# Tuning an antibody against Onchocerca volvulus glutathione S-transferase 1

The starting design is an antibody Fv that sits against a short helix in the N-terminal domain of Onchocerca volvulus glutathione S-transferase 1.

Target: EKYTLTYFNGRGRAEVIRLLFALANVSYEDNRITRDEWKYLKPRTPFGHVPMLNVSGNVLGESHAIELLLGGRFGLLG

Starting design: VH: QVQLVQSGAEVKKPGASVKVSCKASGYTFTSYFIHWVRQAPGQGLEWMGRIYTRIGDTKYAPRLQDRVTMTRDTSTSTVYMELSSLRSEDTAVYYCARDQDGGLAYWGQGTTVTVSS VL: DVVMTQSPLSLPVTLGQPASISCKSSQSLLDSDGITYLNWFQQRPGQSPRRLIYWASDRDSGVPDRFSGSGSGTDFTLKISRVEAEDVGVYYCMQSLEEPHTFGQGTRLEIK

The two are predicted to dock like this:
Amino acid sequence: EKYTLTYFNGRGRAEVIRLLFALANVSYEDNRITRDEWKYLKPRTPFGHVPMLNVSGNVLGESHAIELLLGGRFGLLG
Amino acid sequence: QVQLVQSGAEVKKPGASVKVSCKASGYTFTSYFIHWVRQAPGQGLEWMGRIYTRIGDTKYAPRLQDRVTMTRDTSTSTVYMELSSLRSEDTAVYYCARDQDGGLAYWGQGTTVTVSS
Amino acid sequence: DVVMTQSPLSLPVTLGQPASISCKSSQSLLDSDGITYLNWFQQRPGQSPRRLIYWASDRDSGVPDRFSGSGSGTDFTLKISRVEAEDVGVYYCMQSLEEPHTFGQGTRLEIK
Repeated sequence: EKYTLTYFNGRGRAEVIRLLFALANVSYEDNRITRDEWKYLKPRTPFGHVPMLNVSGNVLGESHAIELLLGGRFGLLG
Repeated sequence: QVQLVQSGAEVKKPGASVKVSCKASGYTFTSYFIHWVRQAPGQGLEWMGRIYTRIGDTKYAPRLQDRVTMTRDTSTSTVYMELSSLRSEDTAVYYCARDQDGGLAYWGQGTTVTVSS
Repeated sequence: DVVMTQSPLSLPVTLGQPASISCKSSQSLLDSDGITYLNWFQQRPGQSPRRLIYWASDRDSGVPDRFSGSGSGTDFTLKISRVEAEDVGVYYCMQSLEEPHTFGQGTRLEIK
């Protein structure tokens, strides 16, 4: 399974997502974008906001949905 | 630290093409746009276009779009600007620059292109 | 295209005195993100341009605090509180709200 997380260089709405990868020791591409990149990318994305997670070609938006998916997959929902 | 190092001066005849390189270092090459700006002798600055280095997407100034091509090589962290069908009025110093915060924060040293018959 | 108009085009200044350069745009440079996309550059003789100011008023790293930018909408000013010999050169404003990005004509600052 290939994971690519797209978000800014900072904690923000991606904090829990990055922690889930770290706790599970699962490899992912941490695609940190600049604000200038986001100005270009925003109108060209399916959701118009970040974070976004690409899971083997399927793009998910909304940070809570991403957290729930990863928590379920990694056995971390508690 | 961010550096942009450009290829050396060129002398060309009208009708020829020129390709100027801009090698970037000190930062993540694919995370930024590289712009090209030129300056004719004794004149002001003219924006020529930019390239998004991650995917190669370009936008050119309308005055130049029929003659300018910008490309990049991510393996060498290098951007290229090619201007074809050169005229004497294309004589200028050509600069590459990296944007940051909506402006051109870092500049190459410039490449002089002289077009003479 | 957004037209950028600078005045004056030539600015002789006595060493130690203030200098002020005007830049006007043909349309507002304020974007919906709340940012005004106006930049100021300095070009010393024989050198590449150097960014001084971005977002109309934010000083770039390493730029002396005697340089300040102000203005909003379509009217912008670069001020030098006390001109020094090293400030000789040409100053450009540039808008980066729209592509193509466009520069003012330049203001040549000289010491009297």

All structures and binding outcomes here are computed, with no experiments behind them. Numbering runs sequentially along each chain; antibody residues carry VH or VL, and unprefixed residues are the target's.

The VH loops cover Thr34, Asp36, Glu37 and Tyr40, while VL meets Lys39. Each design mutates the parent sequence, meaning the best so far.

## VL Asp33Glu

VL Asp33 has no lasting target contact. Will glutamate here bind worse? No, slightly better in the prediction, and it is carried forward.

The longer side chain probably supplies the reach for its new salt bridge to Lys42. Meanwhile, Lys39 trades its salt bridge with VL Asp31 for a backbone hydrogen bond with VL Leu97.

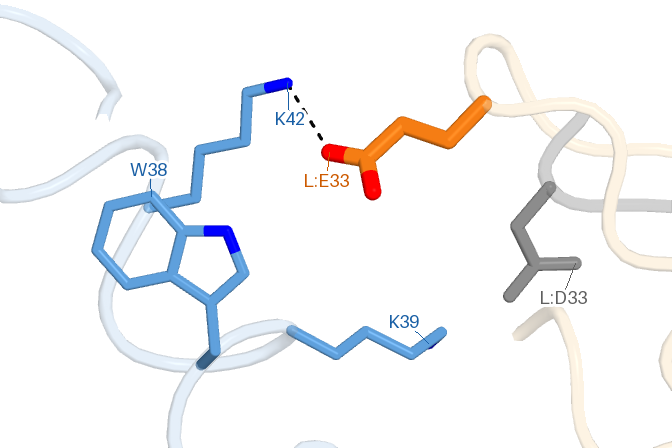
VL Asp33Glu, old side chain gray and new orange, with target Trp38, Lys39 and Lys42 in blue. Dashes in these pictures mark polar contacts in a single prediction; only those that persist from model to model count as bonds in the text.

## VH Arg54His + VH Asp101Tyr + VL Tyr37Glu

VH Arg54 pairs with Glu37, VH Asp101 makes a backbone hydrogen bond with Asp36, and VL Tyr37 rests against Lys39. What would you anticipate from replacing all three? A steep predicted decline.

No reliable binding arrangement emerges. Lost charge pairing or aromatic packing could be responsible, but the mutations cannot be separated.

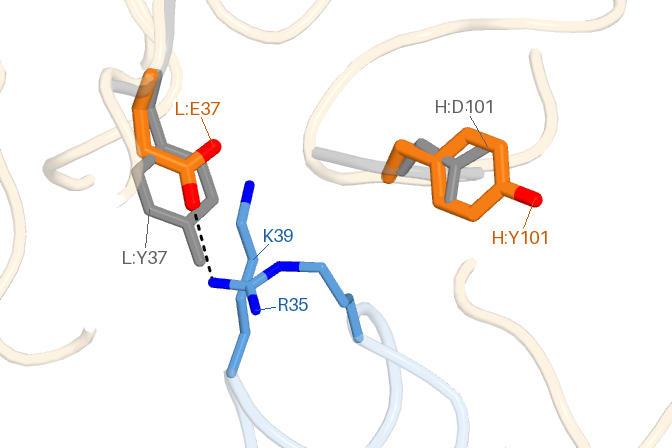
VL Tyr37Glu and VH Asp101Tyr near Arg35 and Lys39, with the old binder overlaid on the new pose.

## VL Tyr37Trp

VL Tyr37 lies against Lys39. Should tryptophan raise or lower binding? Lower it sharply, the prediction says.

The antibody cannot be placed confidently, suggesting that the larger ring fits poorly here.

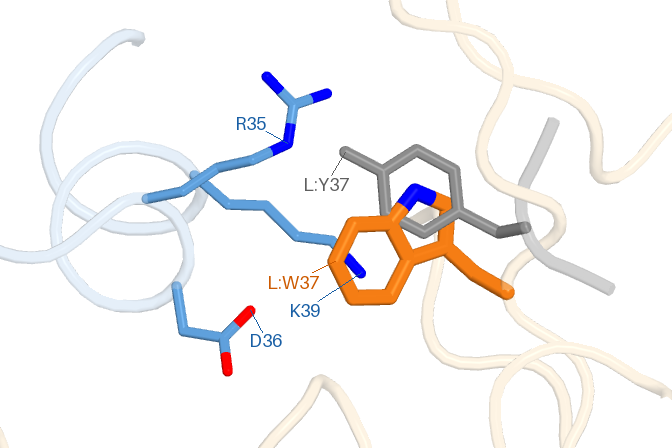
VL Tyr37Trp with Arg35, Asp36 and Lys39.

## VH Phe33Trp + VH Arg50Trp + VH Ile55Met + VL Tyr37Trp

VH Phe33 contacts Glu37 and Tyr40, VH Arg50 and VH Ile55 graze Tyr40, and VL Tyr37 meets Lys39. Suppose all four change: what happens? Modelled binding weakens greatly.

The complex is uncertain. Crowding is plausible, though VL Tyr37Trp causes a large drop even alone.

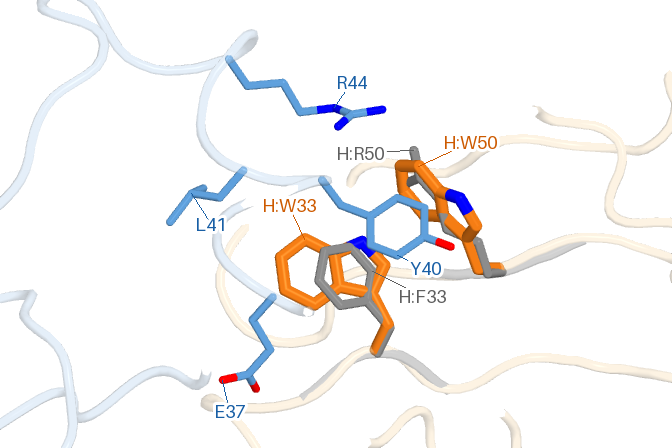
VH Phe33Trp and VH Arg50Trp near Glu37, Tyr40, Leu41 and Arg44, with the old binder overlaid on the new pose.

## VH Arg54Lys + VH Asp99Thr + VL His101Tyr

VH Arg54 pairs with Glu37, VH Asp99 presses against the similarly charged Asp36, and VL His101 has no stable contact. Do these mutations reduce affinity? No, predicted affinity rises, and this becomes the parent sequence.

VH Lys54 keeps the salt bridge and adds a hydrogen bond to Asn31, neutral VH Thr99 only brushes Asp36, and VL Tyr101 remains unengaged. Reduced repulsion and the added bond may both help.

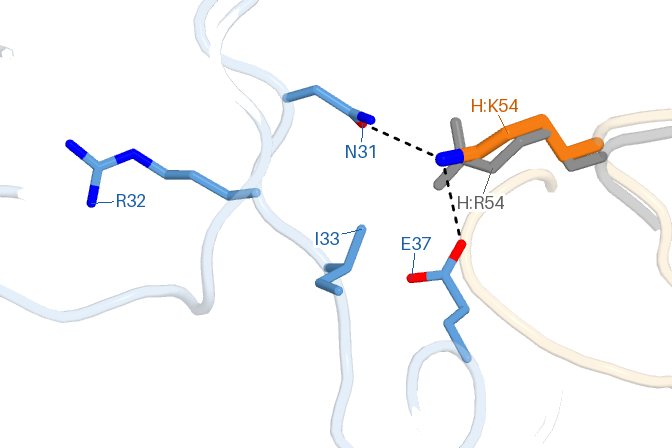
VH Arg54Lys with Asn31, Arg32, Ile33 and Glu37.

## VH Phe33Leu + VH Ile55Asn + VL Ser32Asp

VH Phe33 contacts Glu37 and Tyr40, VH Ile55 skims Tyr40, and VL Ser32 lacks a target partner. Should changing them worry you? No, predicted binding holds about level, and the parent sequence stays.

VH Leu33 keeps only Tyr40, which VH Asn55 still skims, and VL Asp32 forms a salt bridge with Lys42. Packing grows around Asp36 and Tyr40, while VL Leu97 loses its Lys39 bond. Gains and losses may cancel.

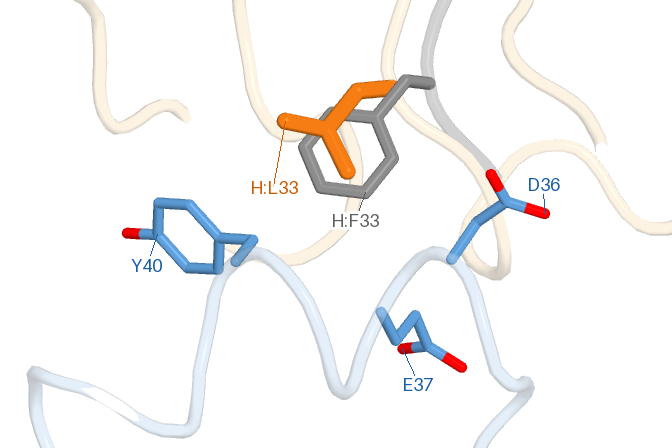
VH Phe33Leu with Asp36, Glu37 and Tyr40.

## VH Phe33Leu

The VH Phe33 ring spans Glu37 and Tyr40. Would leucine alone strengthen or weaken binding? It is predicted to weaken it.

Leucine loses the Glu37 contact, and extra packing elsewhere apparently cannot compensate. This suggests that VH Ile55Asn + VL Ser32Asp offsets a cost in the previous design.

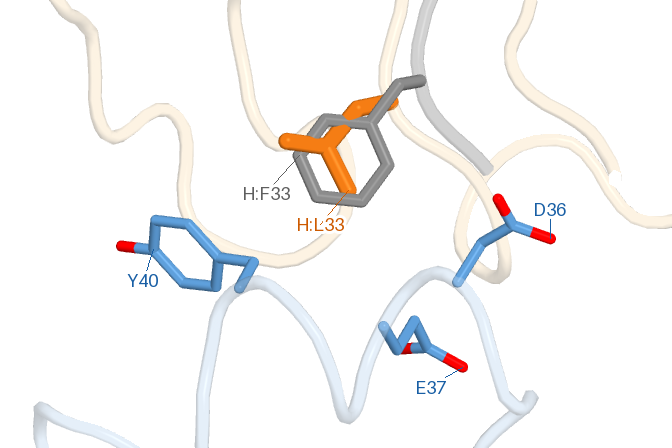
VH Phe33Leu beside Asp36, Glu37 and Tyr40.

## VH Phe33Tyr

This mutation adds a hydroxyl to the ring touching Glu37 and Tyr40. What outcome would you expect? Computed binding falls drastically.

No dependable pose remains to explain why, though the hydroxyl may lack room or a bonding partner.

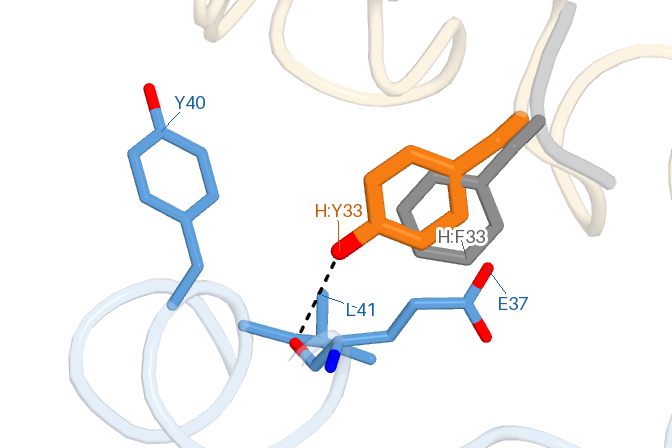
VH Phe33Tyr near Glu37, Tyr40 and Leu41, with the old binder overlaid on the new pose.

## VH Tyr52His

VH Tyr52 hydrogen-bonds to Glu37 and nestles against it and Tyr40. Would histidine raise or lower binding? Lower it, by a wide predicted margin.

Histidine keeps those contacts, but Glu37 loses VH Phe33 and VH Lys54, the latter switching to Glu29. The VH Ser31 backbone bond with Thr34 also goes. Tyrosine may hold its neighbors in position.

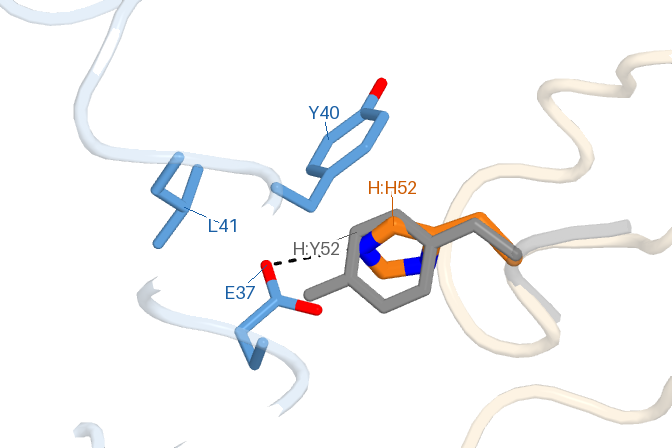
VH Tyr52His with Glu37, Tyr40 and Leu41.

## VH Phe33Leu + VH Ile55Asn + VL Ser32Asp + VL Glu98Gln

VH Phe33 meets Glu37 and Tyr40, VH Ile55 grazes Tyr40, and neither VL residue steadily engages the target. Suppose these mutations are combined: what follows? Little predicted change, so none is kept.

Again VH Leu33 retains Tyr40 and VL Asp32 pairs with Lys42. VL Gln98 finds no partner and seems to add little to the earlier trio.

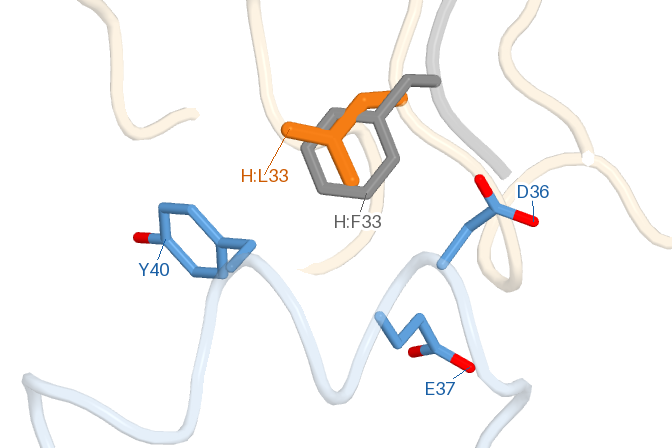
VH Phe33Leu near Asp36, Glu37 and Tyr40.

## VH Phe33Leu + VH Ile55Thr + VL Ser32Asp + VL Leu97Asp

VH Phe33 touches Glu37 and Tyr40, VH Ile55 brushes Tyr40, VL Ser32 is unengaged, and VL Leu97 has a backbone bond with Lys39. Does this set reduce affinity? Yes, predicted affinity decreases.

VH Leu33 and VL Asp32 behave as before, VL Asp97 preserves the backbone bond, and VH Thr55 loses touch with Tyr40. Either of the last two could explain the drop.

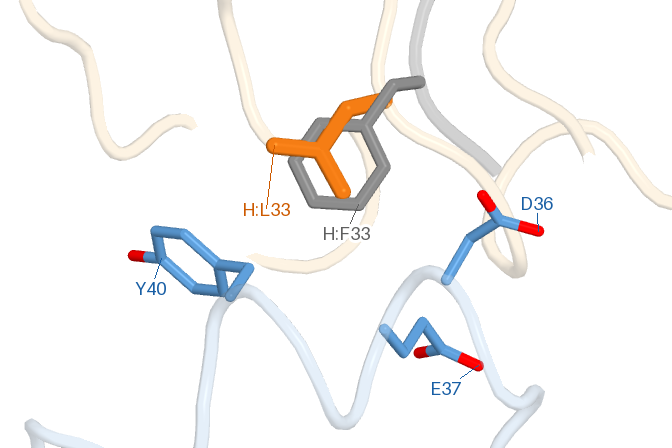
VH Phe33Leu alongside Asp36, Glu37 and Tyr40.

## VH Phe33Leu + VH Ile55Val + VH Thr99Asp + VL Glu33Asp

VH Phe33 contacts Glu37 and Tyr40, VH Ile55 skims Tyr40, VH Thr99 brushes Asp36, and VL Glu33 pairs with Lys42. Is there reason to worry about changing them? Yes, binding is predicted to be far worse.

No convincing complex forms. Two mutations undo earlier changes, plausibly restoring repulsion at Asp36 and shortening the reach toward Lys42.

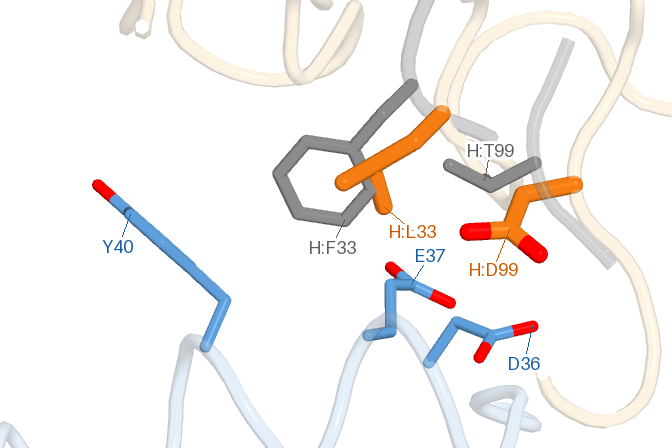
VH Phe33Leu and VH Thr99Asp with Asp36, Glu37 and Tyr40.

## VL Ser96Tyr

VL Ser96 only just reaches Lys39. Will tyrosine bind worse? No, about equally in the prediction, and the parent sequence stays.

VL Tyr96 takes over backbone bonding to Lys39 from VL Leu97. VH gains contact with Asp36 while VH Phe33 loses Glu37, apparently an even trade.

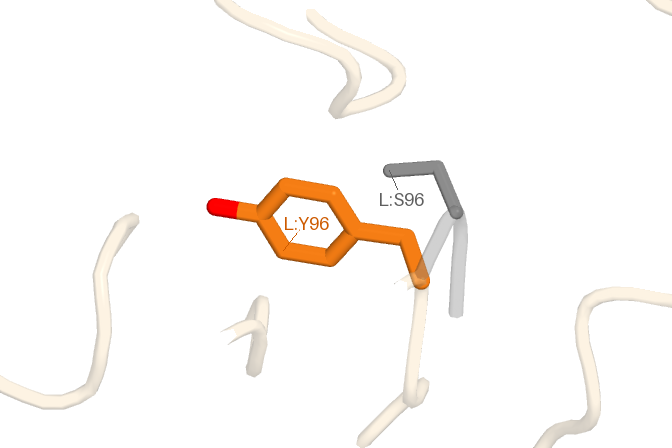
VL Ser96Tyr, with no target residue near enough to draw.

## VH Lys54Thr

VH Lys54 bonds with both Asn31 and Glu37. What would you anticipate from threonine? A severe decline in predicted binding.

The pose becomes uncertain. Short, neutral threonine cannot form the salt bridge that arginine and lysine both make, which probably explains the loss.

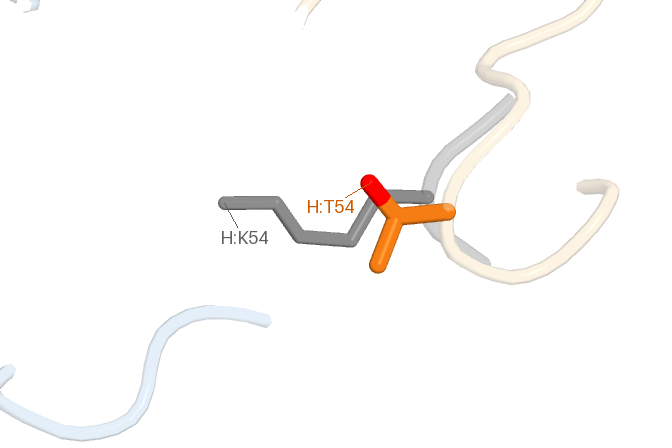
VH Lys54Thr, with the old binder overlaid on the new pose and no target residue near enough to draw.

## VH Asp57Val

VH Asp57 lies against Tyr40 and hydrogen-bonds to it. Should valine move binding up or down? Down, according to the prediction.

Valine preserves the packing but cannot supply the hydrogen bond. That seems to outweigh losing a like-charge encounter between VH Arg50 and target Arg44.

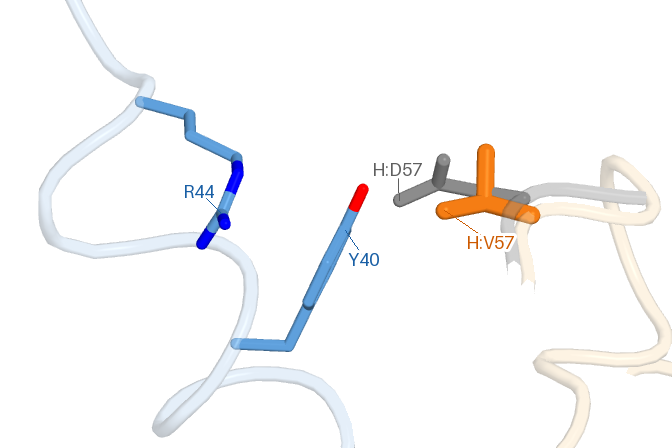
VH Asp57Val with Tyr40 and Arg44.

## VH Asp101Asn

VH Asp101 makes a backbone hydrogen bond with Asp36. Suppose asparagine replaces it: what happens? Predicted binding hardly moves, and the mutation is not kept.

The bond survives, probably because it depends little on side-chain charge.

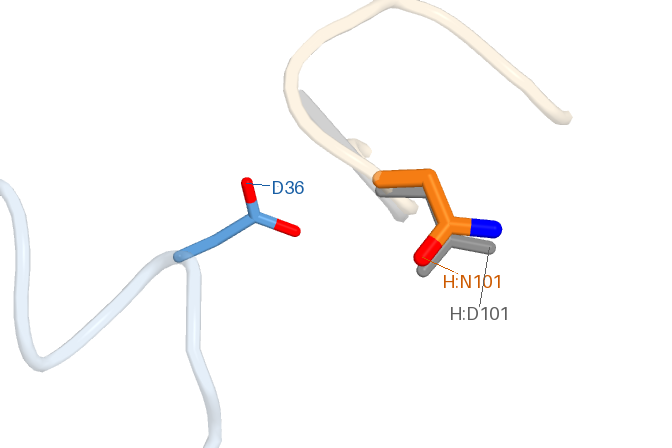
VH Asp101Asn with Asp36.

## VH Phe33Leu + VH Ile55Asn + VH Ala105Gly + VL Ser32Asp

VH Phe33 meets Glu37 and Tyr40, VH Ile55 grazes Tyr40, and VH Ala105 and VL Ser32 lack lasting contacts. Does this combination reduce affinity? No, predicted affinity increases, and all four mutations are kept.

VH Leu33 rests on Tyr40, VH Asn55 brushes it, and VL Asp32 pairs with Lys42. Only VH Ala105Gly distinguishes this design from the earlier neutral trio, so it appears to tip the balance in this background. The glycine makes no steady target contact, and the contacts do not explain its effect.

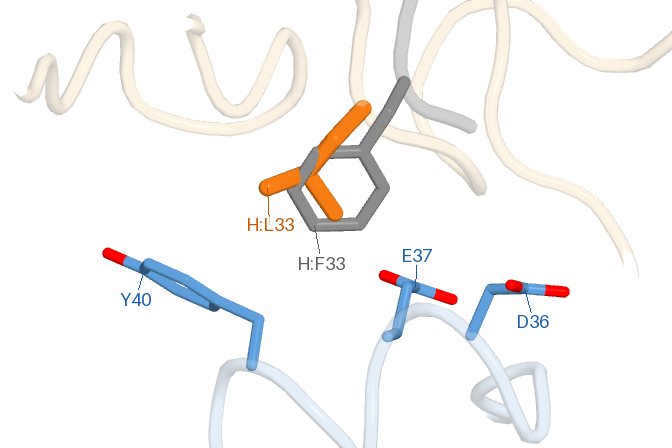
VH Phe33Leu with Asp36, Glu37 and Tyr40.

## What this target wants

That last design is the best overall, predicted to bind far better than the start, with moderate confidence in its interface.

Final design: VH: QVQLVQSGAEVKKPGASVKVSCKASGYTFTSYLIHWVRQAPGQGLEWMGRIYTKNGDTKYAPRLQDRVTMTRDTSTSTVYMELSSLRSEDTAVYYCARTQDGGLGYWGQGTTVTVSS VL: DVVMTQSPLSLPVTLGQPASISCKSSQSLLDDEGITYLNWFQQRPGQSPRRLIYWASDRDSGVPDRFSGSGSGTDFTLKISRVEAEDVGVYYCMQSLEEPYTFGQGTRLEIK

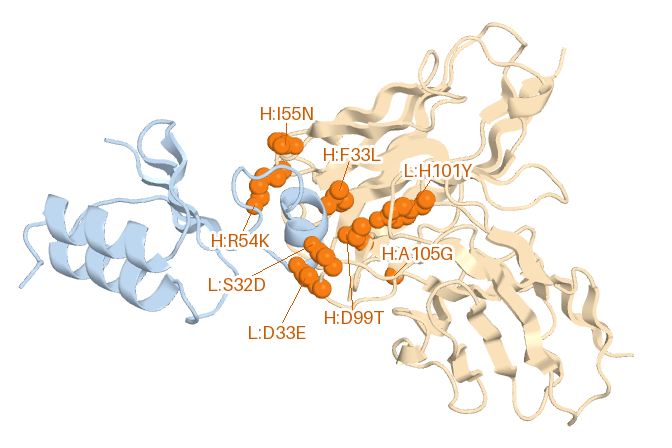
The final complex, target pale blue and binder pale orange, with side chains that differ from the start as orange spheres.

The predictions favor a close fit around Glu37 and Tyr40: tyrosine at VH 52, a long positive side chain at VH 54 and hydrogen-bonding aspartate at VH 57. VH 33 suits phenylalanine, or leucine with compensating mutations. At Asp36, they favor backbone bonds from VH 100 to 102 and probably a neutral VH 99. On the lysine side, they favor VL Tyr37 against Lys39 and acids that reach Lys42, namely VL Glu33 and perhaps VL Asp32. VH Gly105 seems to help indirectly.

They disfavor tyrosine at VH 33, histidine at VH 52, threonine at VH 54, valine at VH 57 and tryptophan at VL 37. At this site, even exchanging one aromatic ring for another can carry a large predicted cost.